# Fitting a helical minibinder to TsaB

The starting design is a 74-residue minibinder that lays two helices against TsaB, the dimerization subunit of a tRNA threonylcarbamoyltransferase complex, from an Acholeplasmataceae bacterium.

Starting design: WSDFEILIYILRRLIKMMRREGEPKEFARKLFRFALREMREERRDDDDDDDDDDDDAFRELTEVLREAERLYPR

Target: MYRLIIDSSTKVMYVGLTLDLDLIDKKIRIAKRDHAKYLVDEIDQLLKRNDLKIANISEIIVGNGPGSYTGLRVAGMVAKMLAYTKNIILKEVASPFFLTSGYQEKVTGLIDARRNQFFMGTYDNLTTVIPEQIGQLDDFYSDKDFLESRKVLLDEKNYLVDAKKIILKSTIVDDVHSYIPNYIRKTEAERNYDQKSEI

Structure prediction before any mutation:
């Protein structure tokens, strides 16, 4: 069973190809406000170099955020279109979990949300111990799970992916047409930023 | 880019992907039906609608479909 695992919630555009539970190949691109231009091509190139067609893919697992509004829309749209047109099962998983899944200890994934705020989630193996949300770091100083966690500021360099964990934690999207990424809460600044970066 | 411009760009890339894989125009028709459904849902959620942008984007969607039908005859 071949699967695609995809996250574009940050500048890291991650496309992974798995066979059963094993990651067999991946393509990673550091996006420069160009998620829409390259995501489909990255998927296509990954499939082609493995002698696969999209018809060979049984499941797509998409990181559903929180994170970059533009990146989440692009990844969501591509995943929905492929799933609908090729009758592929669509699954989702939280993006901070996706990008920190390779860490073995309790971990908090932090995605810069501008204006001294972060999108975040805290995980202990496959368990979400602090739900995905937005806030300032000092809002969490009283939370024992946050304090005990390894803090990972997710950027071009700081991420670690474990495809098996992503597959095991992912959940089915029952209605592909109604799938909407977890934007959490969008400030006017975040909306304005994403609009400037869409070209 | 508006949401619709992003949709159109993604559609063009997906059609190119299917062209290289030898997929028939049936795939392009499924993409078009999906895109139309997405546009209807987005219009319901838009409080500050500007129909000029929607008309241009819809024209582009139609042109993409017509191009796909010419490139992948039955």
């Amino acid at each position: 069973m071949y699967r695609l695992i995809i996250d574009s919630s940050t500048k890291v555009m991650y496309v992974g190809l798995t066979l059963d539970l094993d990651l067999i190949d991946k393509k990673i691109r550091i996006a420069k406000r160009d998620h829409a231009k390259y995501l489909v091509d990255e998927i296509d190139q990954l499939l082609k170099r493995n002698d696969l067609k999209i018809a060979n893919i049984s499941e797509i697992i998409v990181g559903n955020g929180p994170g970059s509004y533009t990146g989440l829309r692009v990844a969501g749209m591509v995943a929905k279109m492929l799933a609908y047109t090729k009758n592929i099962i669509l699954k989702e998983v939280a993006s901070p979990f996706f990008l920190t899944s390779g860490y073995q200890e309790k971990v908090t994934g932090l995605i810069d949300a501008r204006r001294n705020q972060f999108f975040m989630g805290t995980y202990d193996n496959l368990t979400t111990v602090i739900p995905e949300q937005i806030g300032q770091l000092d809002d969490f100083y009283s939370d024992k799970d946050f304090l005990e966690s390894r803090k990972v500021l997710l950027d071009e360099k700081n991420y670690l992916v474990d495809a098996k964990k992503i597959i095991l934690k992912s959940t089915i999207v029952d209605d592909v047409h109604s799938y909407i990424p977890n934007y959490i809460r969008k400030t006017e600044a975040e909306r304005n930023y994403d609009q400037k970066s869409e070209i | 880019w508006s949401d619709f411009e992003i949709l159109i760009y993604i559609l063009r890339r997906l059609i190119k992907m299917m062209r290289r894989e030898g997929e028939p125009k049936e795939f392009a028709r499924k993409l078009f039906r999906f895109a139309l459904r997405e546009m209807r849902e987005e219009r319901r959620d838009d409080d500050d609608d500007d129909d000029d942008d929607d008309d241009d984007a819809f024209r582009e969607l139609t042109e993409v479909l017509r191009e796909a039908e010419r490139l992948y005859p039955r």

Binder helix 1 covers a hydrophobic patch that includes target V40, M77, V78, M81 and L82, bordered by acidic D41 and D44. Helix 2 lies along target K80, Y84, T85 and H177.

All structures and binding effects described here are computed, not measured. Each variant is compared with the parent sequence, meaning the best design so far, and every replacement is in the binder.

## The polar rim

What happens with I10V and E21Q?

Result: The variant ranks better and becomes the parent sequence. Binder E21 sits near the like charge of target D44, whereas neutral Q21 hydrogen bonds to it and keeps a bond to the target's I54 backbone. The smaller V10 trades target V74 for M81. Relief of repulsion is a plausible cause, though neither replacement is tested alone.

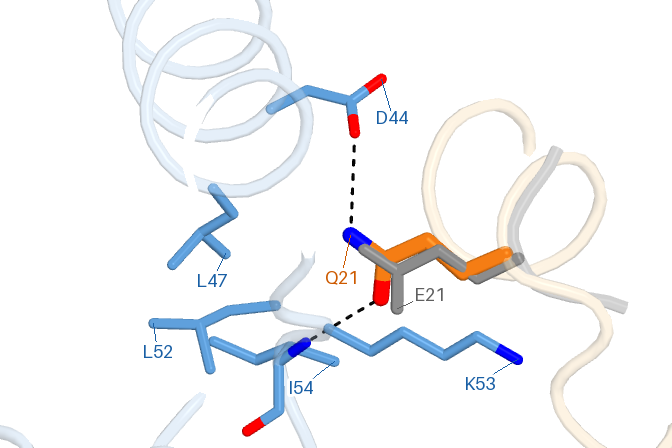
E21Q beside target D44, K53 and I54, with the old side chain gray, the new one orange and target residues blue. Here and below, any dashes link polar atoms that lie close in one sampled model; only those that persist from model to model count as bonds in the text.

How do E5S, R20K and E38D fare?

Result: Predicted binding is about unchanged, so the parent sequence stays. Binder K20 loses arginine's salt bridge to target D44, and the shorter D38 hardly reaches target K80. Position 5 has no lasting contact either way. These exposed salt bridges apparently contribute little here.

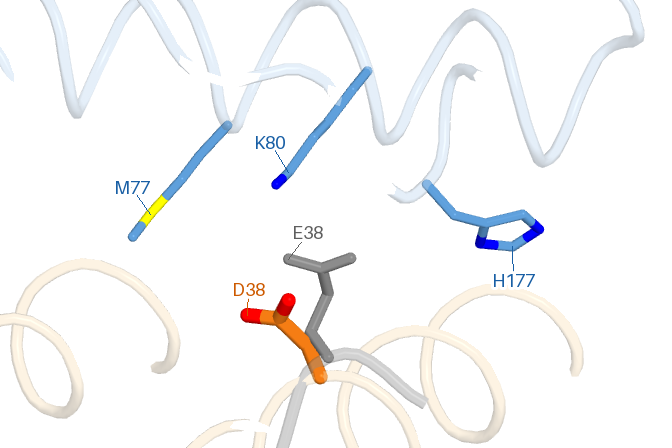
E38D with target M77, K80 and H177.

What do R20L and F27R do?

Result: They are predicted to diminish binding and are dropped. Binder L20 gives up the bridge to target D44 and finds no new partner. R27 loses contact with target T85 and brings a positive charge close to K86. Since the previous variant tolerates losing that bridge, repulsion is the likelier explanation.

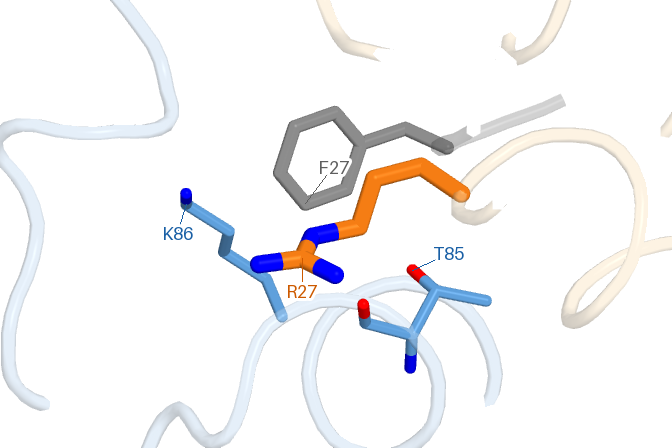
F27R next to target T85 and K86.

## Where the two helices meet the target

What comes of M18F, R37S and E38Q?

Result: This combination is computed to be favorable and is carried forward. Binder M18 touches only target K86, while the broad ring of F18 also reaches I54 and L82, probably burying more nonpolar surface. S37 hydrogen bonds to target H177. Q38 swaps the salt bridge with target K80 for a hydrogen bond and also bonds to the H177 backbone.

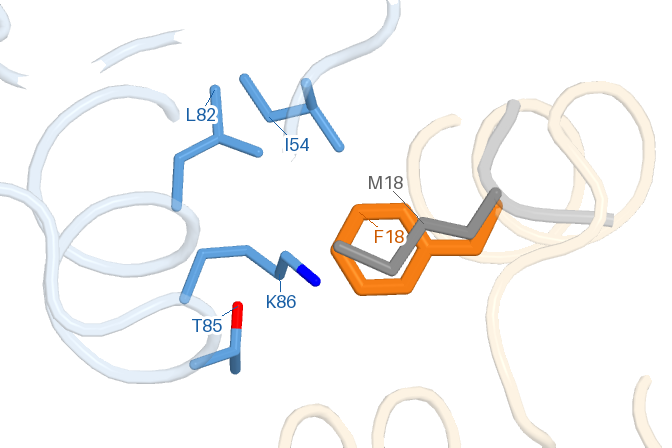
M18F among target I54, L82, T85 and K86.

How does the design respond to L7I, R13H and F27T?

Result: It is a better predicted binder, and all three replacements are kept. Binder I7 retains target M77 but loses M81, H13 retains V40 but loses the salt bridge to D41, and T27 only grazes K86. Elsewhere, binder K30 gains a hydrogen bond to the target's Y84 backbone. With so much lost, the contacts do not readily explain the gain.

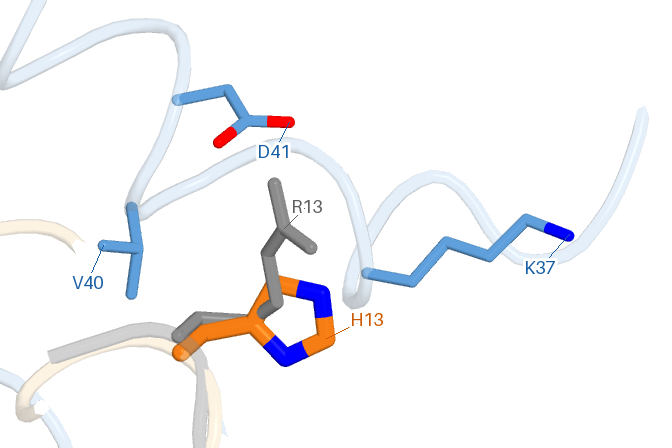
R13H near target K37, V40 and D41.

What about M17N with F34V?

Result: The variant ranks far worse and is discarded, with no reliable bound arrangement predicted. In the parent sequence, binder M17 rests against target V40, D44 and I54, and F34 spans target K80, M81, Y84 and H177. Shrinking both, and making one polar, probably weakens each helix's hold at once.

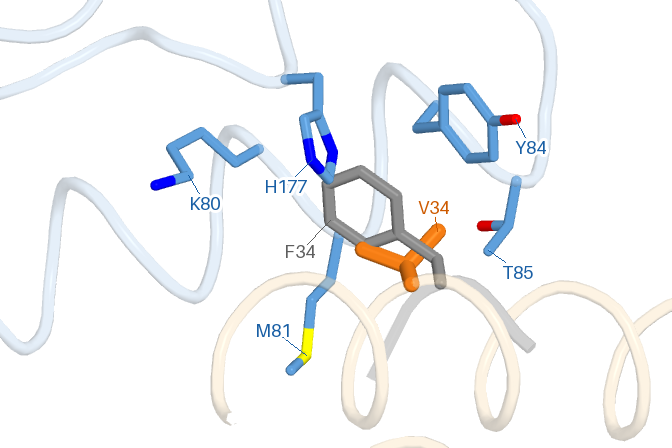
F34V with target K80, M81, Y84, T85 and H177.

## The N-terminus and outlying positions

What is the effect of W1M, D3M, Y9A and D45K?

Result: Together they are predicted to boost binding, giving a new parent sequence. Binder M1 keeps a backbone hydrogen bond to target R73 but loses V74, and M3 lies against R73 in place of a salt bridge. A9 gives up tyrosine's contacts with target K37, while binder H13 gains A36 and K37, perhaps using the vacated space. K45 merely brushes target I180. The credit cannot be divided among them.

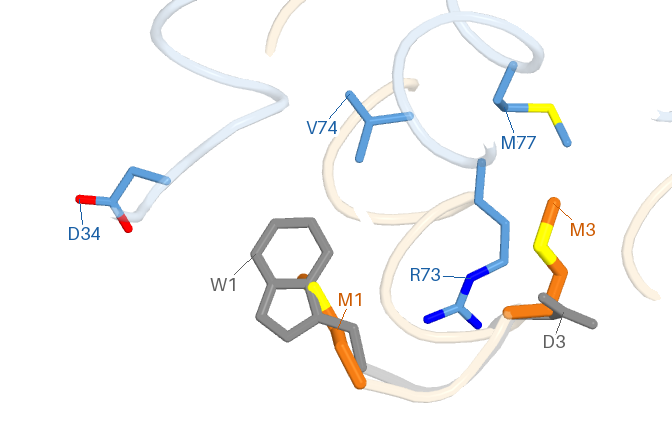
W1M and D3M near target D34, R73, V74 and M77.

Do P24S and R59A make a difference?

Result: The ranking hardly moves, and neither is kept. Binder position 24 lies in a loop and 59 in helix 3, and neither holds a contact with the target before or after, which fits the neutral outcome.

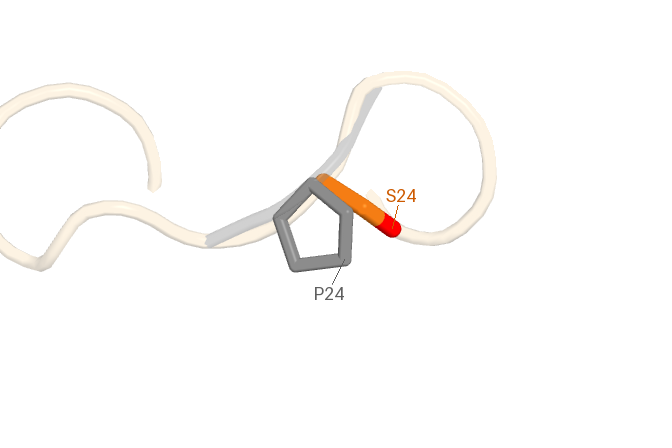
P24S, with no target residue close enough to be drawn.

## The hydrophobic patch and its neighbors

Where do L14N, M17A, F18V and E23K lead?

Result: The variant is a far poorer predicted binder, cannot be placed on the target with confidence, and is set aside. In the parent sequence, binder L14, M17 and F18 form a continuous nonpolar face over target V40, I54, M81 and L82. The replacements shrink that face and add a polar amide. E23K also turns the salt bridge partner of target K86 into a like charge.

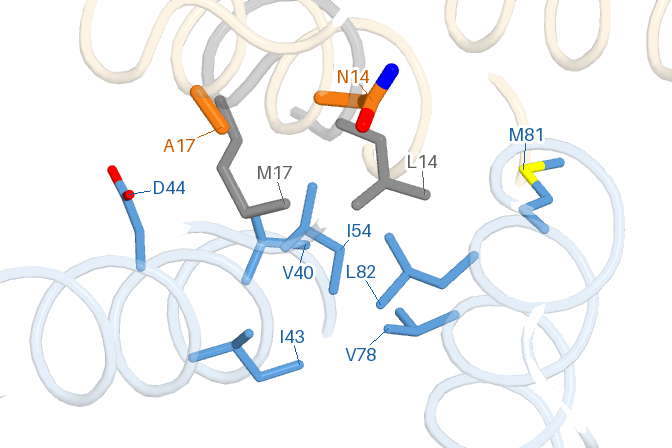
L14N and M17A laid onto the earlier design's pose, with target V40, I43, D44, I54, V78, M81 and L82.

How do M1I, L14K and K30E turn out?

Result: They are computed to be strongly unfavorable and are not retained. Binder K14 keeps leucine's neighbors and hydrogen bonds to the target's V78 backbone, but placing a charge among V40, M81 and L82 probably costs far more than that bond returns. E30 loses lysine's hydrogen bonds to target N87 and the Y84 backbone. I1 preserves the backbone bond to target R73.

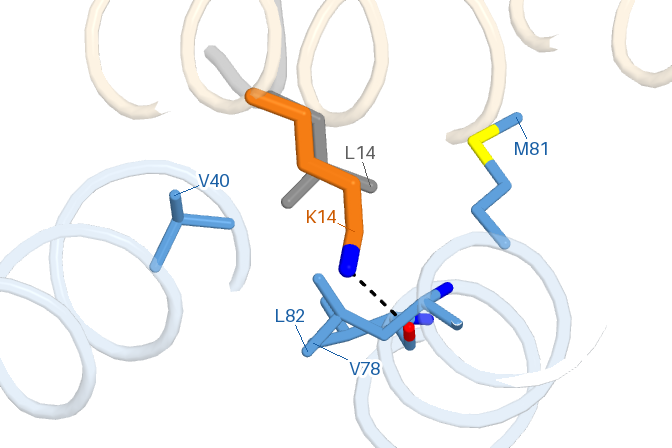
L14K among target V40, V78, M81 and L82.

What follows from M1F, I7F, Q21R and F34G?

Result: This set ranks worse, leaving the parent sequence in place. Binder R21 forms a salt bridge with target D44 but loses the bond to the I54 backbone. F7 adds target M81, and F1 leaves R73 for E198. G34, lacking a side chain, loses target K80 and M81 and scarcely meets Y84 or H177, a loss that may outweigh the additions.

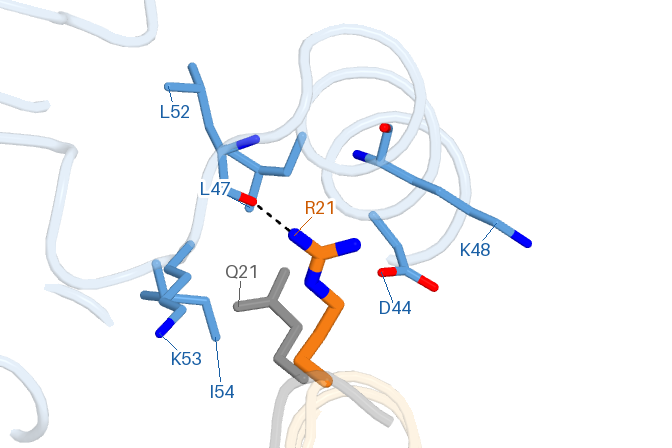
Q21R with target D44, L47, K48, L52, K53 and I54.

How does the interface take M17N, F34K and S37P?

Result: The replacements are predicted to diminish binding sharply and are dropped. Binder N17 hydrogen bonds to target D44 but no longer reaches I54. Of the ring's former partners, K34 retains only target Y84. P37 loses the bond to target H177 and, as a proline, may distort helix 2.

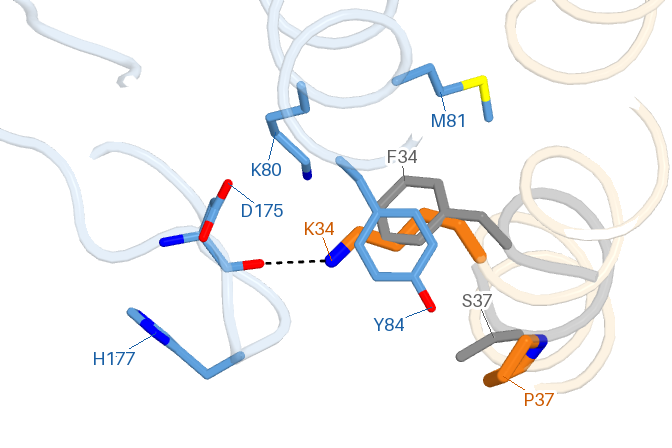
F34K and S37P near target K80, M81, Y84, D175 and H177.

And I6E, V10L and F34T?

Result: The variant ranks much worse and is not carried forward. Binder E6 gains a salt bridge to target R73 but loses V74. The larger L10 adds target A36, though it may crowd the site. T34 loses target K80 and H177. Every variant lacking F34 ranks lower, suggesting that the ring matters, although it is never replaced alone.

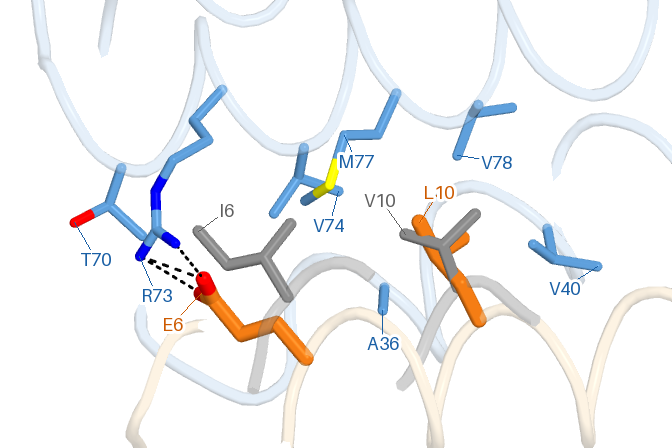
V10L and I6E with target A36, V40, T70, R73, V74, M77 and V78.

## Along helix 1 and beyond

What happens with M1K, I6R, A9G and Q21D?

Result: The variant is a poorer predicted binder, so the parent sequence stands. Binder K1 loses the backbone bond to target R73, and R6 moves from R73 and V74 to A36. G9 makes no contact and may loosen the helix. D21 loses the hydrogen bond to target D44 and returns a negative charge to that neighborhood.

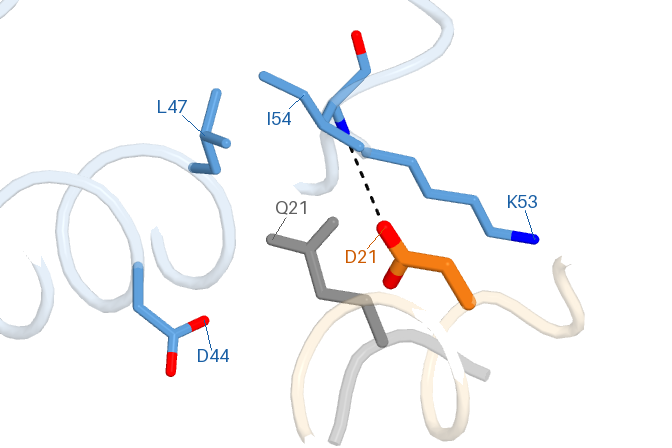
Q21D beside target D44, L47, K53 and I54.

How do D46N and E60G compare?

Result: They are computed to be roughly neutral and are left out. Neither the old nor the new side chains engage the target, from the binder loop at 46 or from helix 3 at 60.

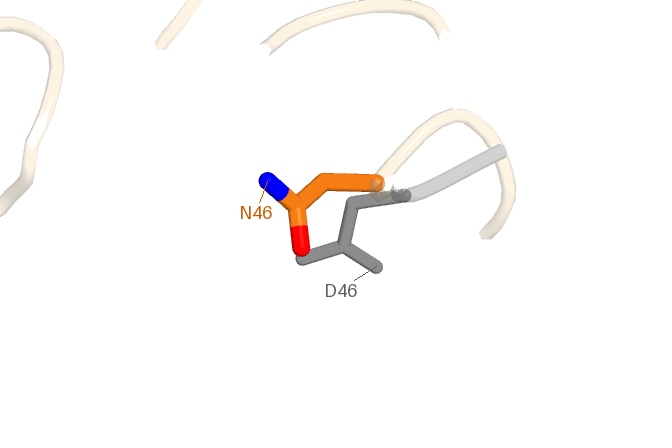
D46N, with no target residue near enough to show.

What do M1F, L14V and E41D bring?

Result: Predicted binding stays about level, and the parent sequence is retained. Binder V14 only skims target V40 and L82, but binder L11 now reaches M81, perhaps compensating. F1 keeps the backbone bond to target R73, and binder D41 hydrogen bonds to target H177. Alongside the asparagine and lysine variants, this suggests that nonpolar character matters more than size at position 14.

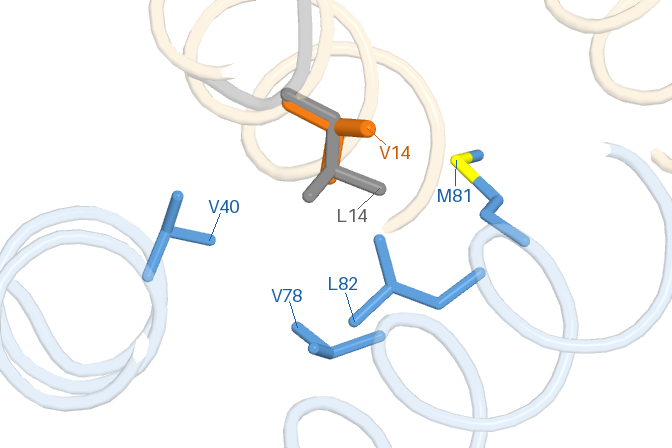
L14V with target V40, V78, M81 and L82.

## What this target wants

The best design is the parent sequence established by W1M, D3M, Y9A and D45K. It ranks far better than the start, with a confidently predicted interface, and also carries L7I, I10V, R13H, M18F, E21Q, F27T, R37S and E38Q.

Final design: MSMFEIIIAVLRHLIKMFRRQGEPKETARKLFRFALSQMREERRKDDDDDDDDDDDAFRELTEVLREAERLYPR

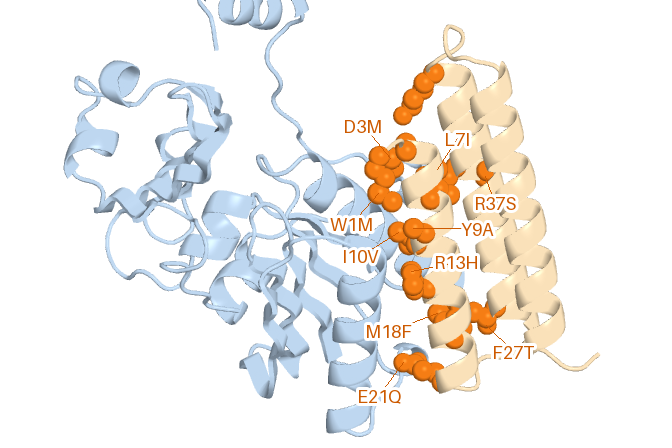
The whole final complex, with the target pale blue, the binder pale orange and side chains that differ from the start as orange spheres.

The predictions favor a nonpolar face on helix 1: binder I6, I7 and V10 over target V74, M77 and V78, followed by L14, M17 and F18 over V40, M81, L82 and I54. On helix 2, they favor an aromatic ring at 34 against target K80, M81, Y84 and H177.

At the rim, they favor neutral hydrogen-bonding side chains, with binder Q21 at target D44 and S37 and Q38 at H177. Binder E23 complements target K86, and K30 bonds to target Y84 and N87. Several salt bridges appear dispensable, and binder positions 24, 46, 59 and 60 seem tolerant.

The predictions disfavor polar or charged residues at binder 14 and 17, loss of the ring at 34, an acid at 21, and positive charge facing target K86. Because replacements always come in groups, these preferences remain inferences from patterns across variants.